# A minibinder against a bacterial Uma2 family endonuclease

The starting design is a 77-residue helical minibinder, and its target is a bacterial Uma2 family endonuclease, possibly a single domain of it. All structures and binding changes here are computed predictions, not experimental observations.

Target: MFLAIERHVEANKLGEVFFAPVDVVLDEKNVVQPDLVFVSAANAGLLERRGIIGPPDLLVEIISASSLRRDRYDKRELYARFAVKEYWLADVANRSLEVLTLKPAAYQLLSCATNAGRIRSEVLPGFELDLASLD

Starting design: MSEEKREFIIRAVREMGSRFGEAFLRLFAETGGSLVLVNRERRRRLRATSPDEEYEEFIEFLFELADRIRERFGRPR

Predicted complex (target, then binder):
Amino acid sequence: MFLAIERHVEANKLGEVFFAPVDVVLDEKNVVQPDLVFVSAANAGLLERRGIIGPPDLLVEIISASSLRRDRYDKRELYARFAVKEYWLADVANRSLEVLTLKPAAYQLLSCATNAGRIRSEVLPGFELDLASLD
Amino acid sequence: MSEEKREFIIRAVREMGSRFGEAFLRLFAETGGSLVLVNRERRRRLRATSPDEEYEEFIEFLFELADRIRERFGRPR
Repeated sequence: MFLAIERHVEANKLGEVFFAPVDVVLDEKNVVQPDLVFVSAANAGLLERRGIIGPPDLLVEIISASSLRRDRYDKRELYARFAVKEYWLADVANRSLEVLTLKPAAYQLLSCATNAGRIRSEVLPGFELDLASLD
Repeated sequence: MSEEKREFIIRAVREMGSRFGEAFLRLFAETGGSLVLVNRERRRRLRATSPDEEYEEFIEFLFELADRIRERFGRPR
């Protein structure tokens, strides 16, 4: 999955992708370490030596049973508050990927797939991922 | 990043003991502890070569390291 995102971003010159470990500083009290971060070319000003300073265009989290509540609810609320445009939840155990896009009130489900199927993204135009191929 | 967090990263990667860990630590030191700059070089290398099994293990370790960092220095995921 992450390599497919990076290939798409590079092929289309959309910006930069960063893999864990990496710091995203939303503010002084809210520093997160997502599994993948995408920063669009228009948003490149967020990139500093100490981390990604401000809300990136995309954050991806790989969730587990122990982190499920925090990733689905706490992180979702946090990222919406700081206006992160898209938030993806990858659940390896359930073989699912959910794409959430930010709307004025809250995130809404833009795309999802379970076991197989194609997802789409507004911040990654033309991106396709078949979950069946990740096995 | 705090001195404790920096030292935690260095120790964990050193204990991993792979040739990719050694390269990571050199780059981390040369960049003054910048995960952003290290990440850019990791991406450059990924494009230049096909990954082998040892490199894939190192990548998985880095995701595990990120989990450890979140547990030690932040909220659990």

The binder rests mainly on its third and fourth helices. Helix 3 lays nonpolar side chains against the target's F18, P21, V22 and R49, and points arginines at its E6, E10 and E16. Helix 4 covers the target's F2, A20 and P21, while the tail reaches toward D35.

## Helices 1 and 3

Does the L37F variant show higher predicted affinity than the starting design? No, far lower. The binder's L37 lies against the target's R49, and with phenylalanine there the binder has no reliable modelled position. The rigid ring may be too bulky for this spot.

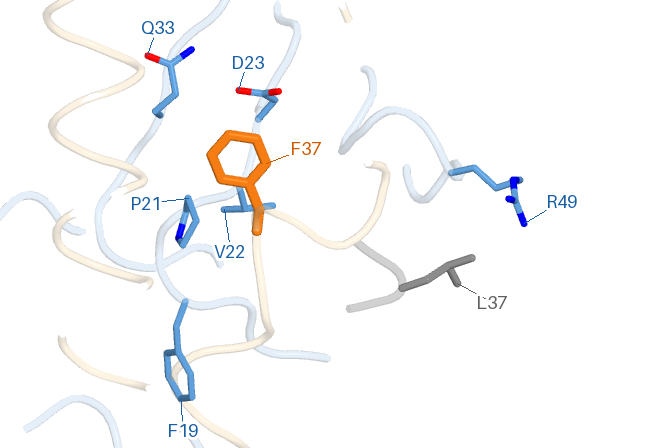
L37F, overlaid on the earlier pose near R49, P21 and V22, with the old side chain gray, the new one orange and target residues blue. Dashes in these pictures mark polar contacts in a single prediction; only those that persist from model to model count as bonds in the text.

Which way does K5E move predicted binding? Sharply upward, making this the best design so far. K5, in binder helix 1, forms a salt bridge with the target's D23, whereas E5 has no lasting contact. On helix 3, V36 gains the target's L47 and R49, though R43 loses its salt bridge to E16. The benefit may come from a resettling of the binder, since the local contacts do not explain it.

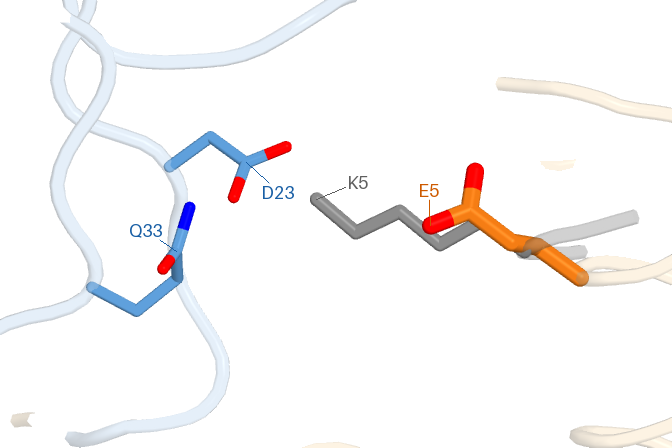
K5E, with the target's D23 and Q33.

Would A48E hurt binding? No, it is predicted to be essentially neutral, and it is not kept. Neither alanine nor glutamate at this helix 3 position keeps in touch with the target, which probably explains the indifference.

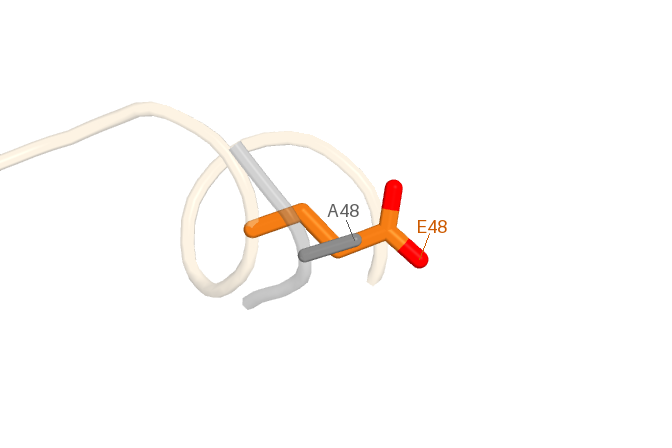
A48E, with no target residue near enough to draw.

## The face of helix 4

Is E56Q predicted to help or harm binding? It harms it greatly. The binder's E56 rests against the target's L3, and the glutamine variant finds no dependable pose. The two side chains are similar in shape, so the lost charge may matter, perhaps because the target's R7 is nearby.

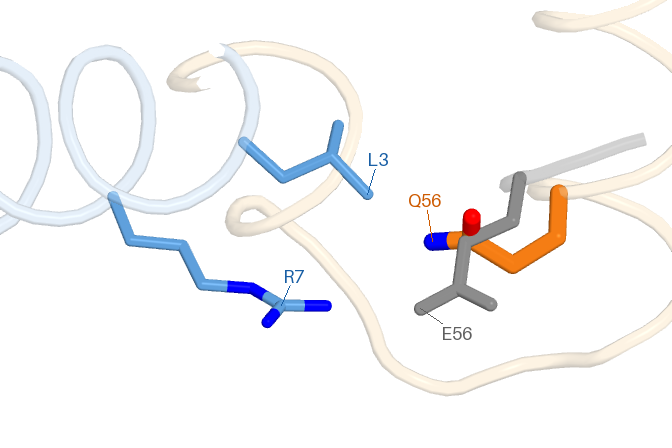
E56Q, overlaid on the earlier pose beside the target's L3 and R7.

Is it fair to call L65Y a better binder than the best design so far? No, it is predicted to bind far worse. Leucine and tyrosine both touch the target's P21, but in the variant the binder's V36 loses L47 and its F63 loses F19. The larger ring may nudge both helices out of place.

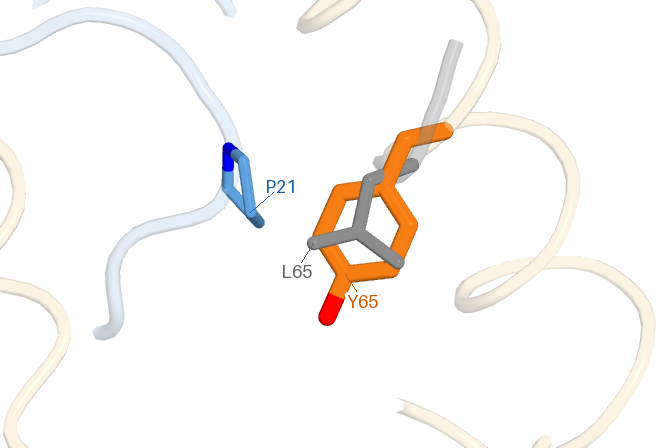
L65Y, with the target's P21.

If built, would I59W beat the best design so far? Probably not; it is expected to fall far short. The binder's I59 sits on the target's F19, and tryptophan reaches F2 and L3 as well. Meanwhile, the binder's V36 comes away from L47 and R49, suggesting that added bulk here costs the fit of helix 3.

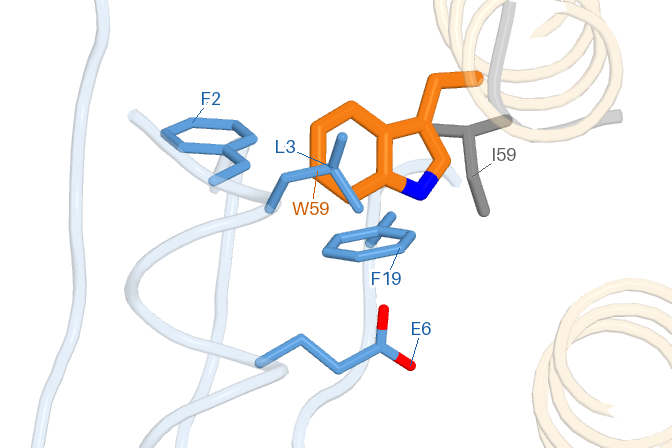
I59W, with the target's F2, L3, E6 and F19.

## Helix 3 and the loop before it

Does V36E raise predicted affinity over the best design so far? No, it lowers it greatly. The binder's V36 nestles among the target's F18, V22, L47, R49 and G51, while glutamate keeps only F18. Burying a charge in this largely nonpolar pocket is probably costly.

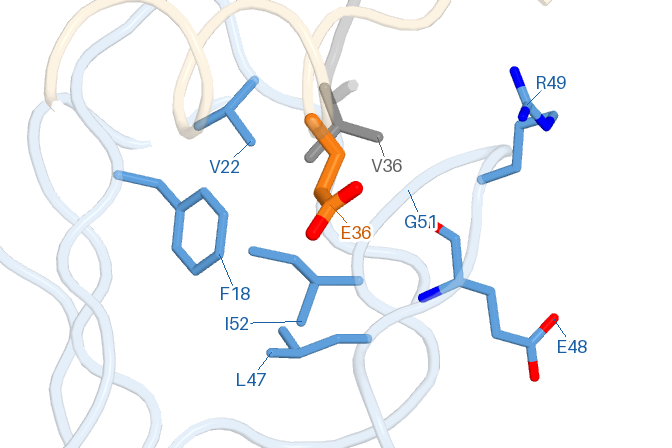
V36E, with the target's F18, V22 and the L47 to I52 loop.

In which direction does V36F shift predicted binding? Upward, and K5E/V36F becomes the best design so far. Phenylalanine keeps valine's contacts with the target's F18, V22, R49 and G51, gives up L47, and adds E48, R50 and I52. The ring appears to fill the pocket more completely, and the binder's R43 also regains its salt bridge with E16.

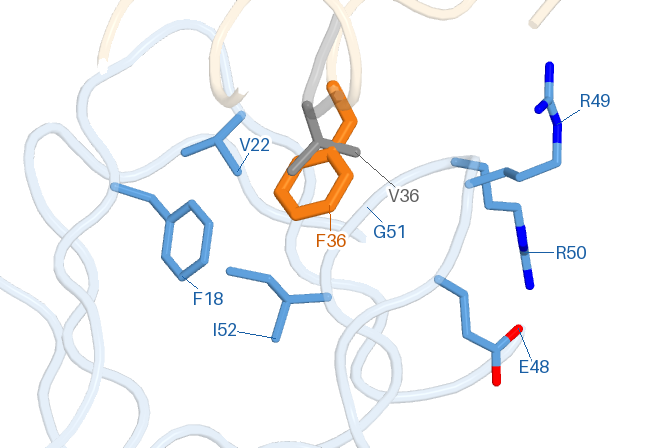
V36F, with the target's F18, V22 and E48 to I52.

Would binding suffer with N39W? Yes, severely, according to the prediction, and no trustworthy pose emerges. The binder's N39 hydrogen-bonds to the target's backbone at F19 and P21. Tryptophan probably cannot reproduce those bonds or fit so close to the main chain.

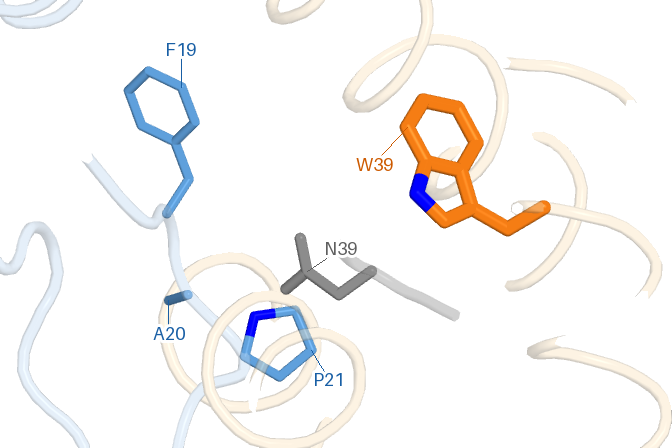
N39W, overlaid on the earlier pose beside the target's F19, A20 and P21.

Does F36L help or harm? It harms predicted binding. Leucine still meets the target's F18, V22 and G51, but lets go of E48, R49, R50 and I52. Being nonpolar seems only part of the requirement, with the ring's reach supplying the rest.

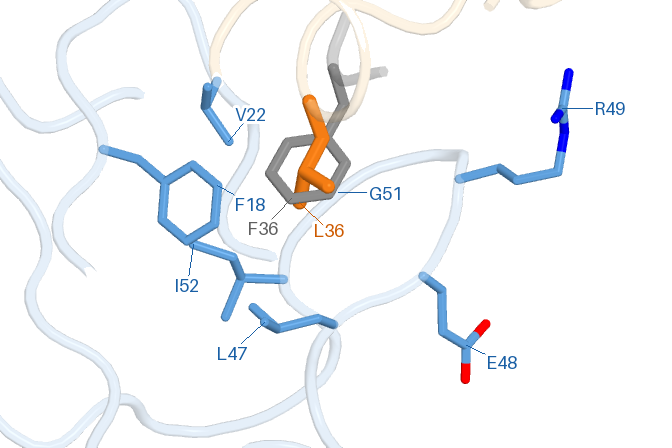
F36L, with the target's F18, V22 and the L47 to I52 loop.

Could one claim that R43F outdoes the best design so far? No, it is predicted to bind far worse. The binder's R43 forms salt bridges with the target's E6 and E16, hydrogen-bonds to the V17 backbone and leans on F19. Phenylalanine retains only F19, probably leaving the acidic patch short of a partner.

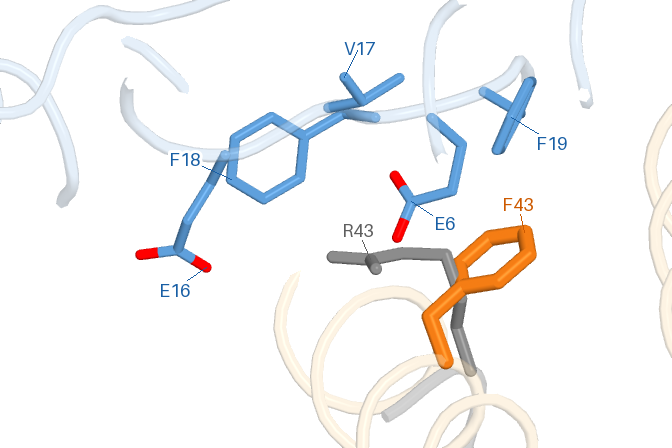
R43F, with the target's E6 and E16 to F19.

Were S34A made, would it surpass the best design so far? Probably not; predicted binding drops steeply, with no convincing placement on the target. S34, in the binder loop before helix 3, hydrogen-bonds to the backbone of the target's R49. Alanine lacks the hydroxyl, which may anchor this end of the helix.

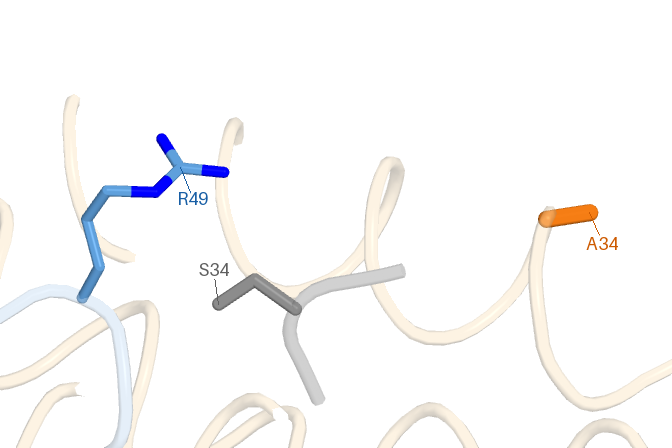
S34A, overlaid on the earlier pose beside the target's R49.

Does L35E enhance predicted affinity? No, it diminishes it greatly, and the modelled pose becomes uncertain. The binder's L35 covers the target's P21. A proline ring offers a carboxylate no hydrogen bond, so glutamate is likely a poor substitute.

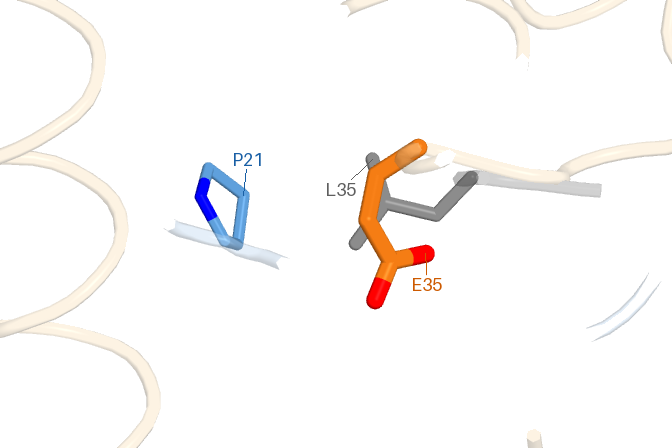
L35E, with the target's P21.

Where does R43M take predicted binding? Far downward. Methionine keeps the target's F19 but loses arginine's bonds to E6, E16 and V17, and the binder's R70 also loses its bonds to Q33 and D35. With both a ring and a flexible chain faring badly, position 43 seems to need arginine's charged, hydrogen-bonding tip.

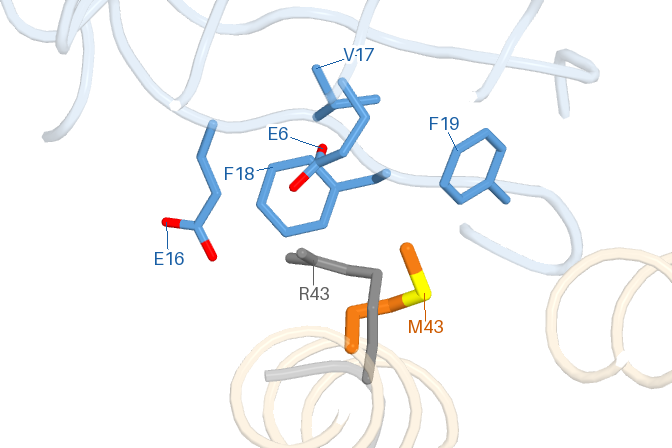
R43M, with the target's E6 and E16 to F19.

## The tail and the flanks of the helices

Would R77A damage binding? No, the prediction is about unchanged, and the change is not kept. The binder's final residue, R77, forms a salt bridge with the target's D35 and a backbone hydrogen bond to the target's R70, which alanine only grazes. These bonds at a chain end may be too mobile to contribute much.

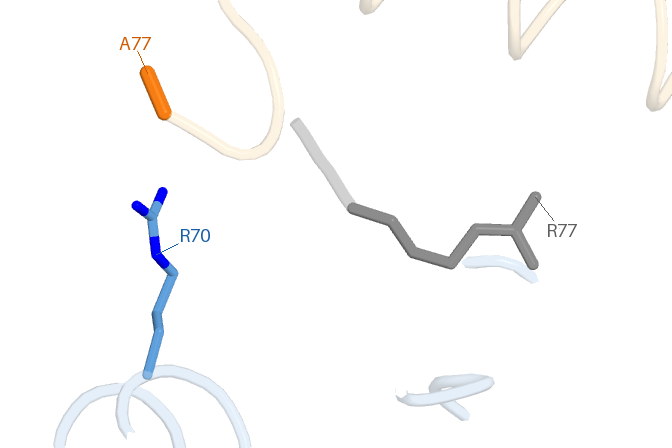
R77A beside the target's R70, with the earlier binder overlaid on the new pose.

Is A66Y a help or a harm? A large harm to predicted binding. A66, on binder helix 4, fits against the target's A20 and P21. Tyrosine keeps both and adds packing and a hydrogen bond at Q33, but the binder's L65 and I69 lose P21. The ring probably props the helix away from that proline.

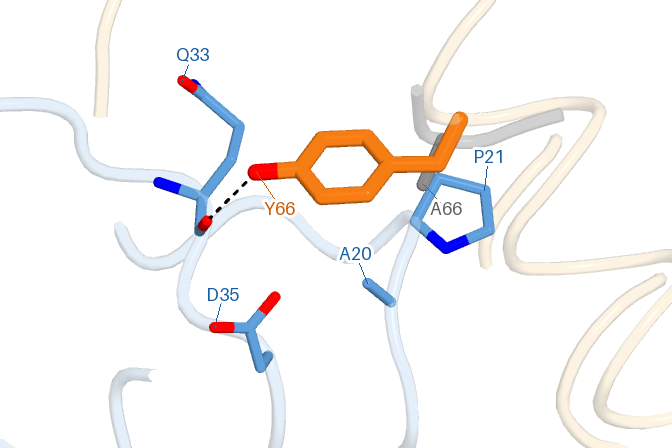
A66Y, with the target's A20, P21, Q33 and D35.

Is P76W a stronger binder than the best design so far? No, the two are predicted to be about equal, so proline stays. In the binder's tail, P76 touches the target's R70. W76 instead hydrogen-bonds to N30 and Q33 and lies against V32, D74, K75 and L78, while the binder's R77 loses its salt bridge to D35. The tail may simply trade one loose arrangement for another.

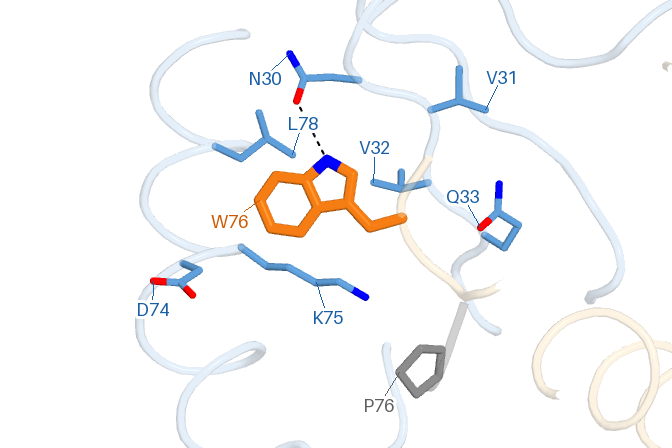
P76W among the target's N30 to Q33, D74, K75 and L78, with the earlier binder overlaid on the new pose.

If L37E were built, would it beat the best design so far? Probably not; they are expected to be even, and leucine stays. Back on helix 3, glutamate preserves leucine's contact with the target's R49 and adds a salt bridge to it. Given the earlier result with phenylalanine, this position appears to tolerate charge more readily than a bulky ring.

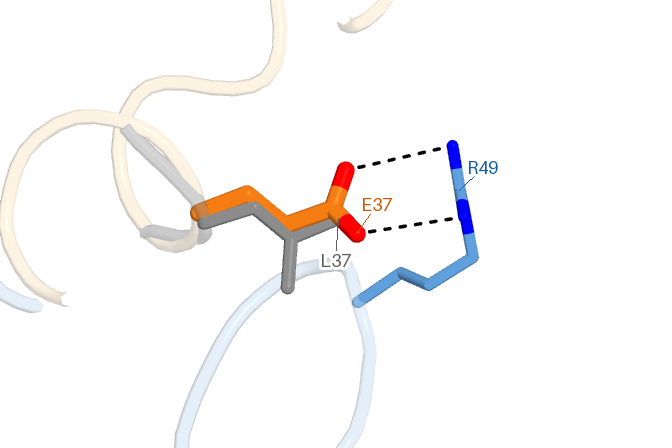
L37E, with the target's R49.

## The whole interface

The best design overall is K5E/V36F, which has a confidently modelled interface and is predicted to bind far better than the start.

Final design: MSEEEREFIIRAVREMGSRFGEAFLRLFAETGGSLFLVNRERRRRLRATSPDEEYEEFIEFLFELADRIRERFGRPR

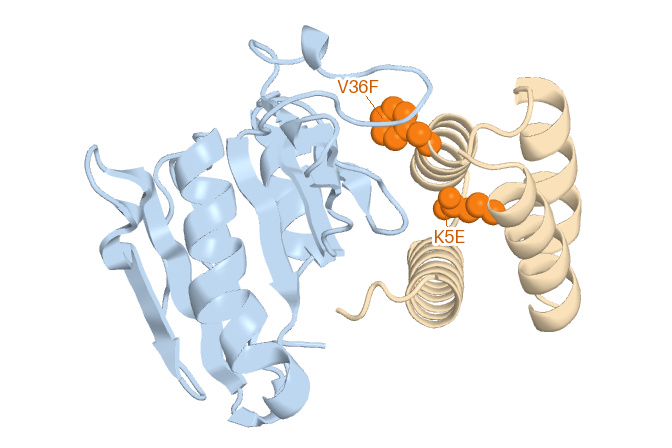
The final complex, with the target pale blue, the binder pale orange and the side chains changed from the start as orange spheres.

What does this target want from a binder? The predictions favor an interface built around helix 3. An aromatic ring at binder position 36 fills the pocket between the target's F18, V22 and E48 to I52 loop. Around it, small polar S34 and N39 bond to the target's backbone, nonpolar L35 covers P21, and R43 pairs with the acidic E6 and E16.

On helix 4, the predictions prefer compact nonpolar side chains, with I59 against the target's F19 and L65 and A66 against P21, along with glutamate at 56. They also prefer glutamate to lysine at binder position 5, though the reason is unclear. Positions 48, 76 and 77 tolerate the changes tried, and 37 accepts leucine or glutamate.

The predictions argue against acids at binder positions 35 and 36, removing the charge at 43 or 56 or the hydroxyl at 34, and large rings at 37, 39, 59, 65 or 66. Extra contacts offer no predicted advantage in these variants when they come at the expense of how the helices sit.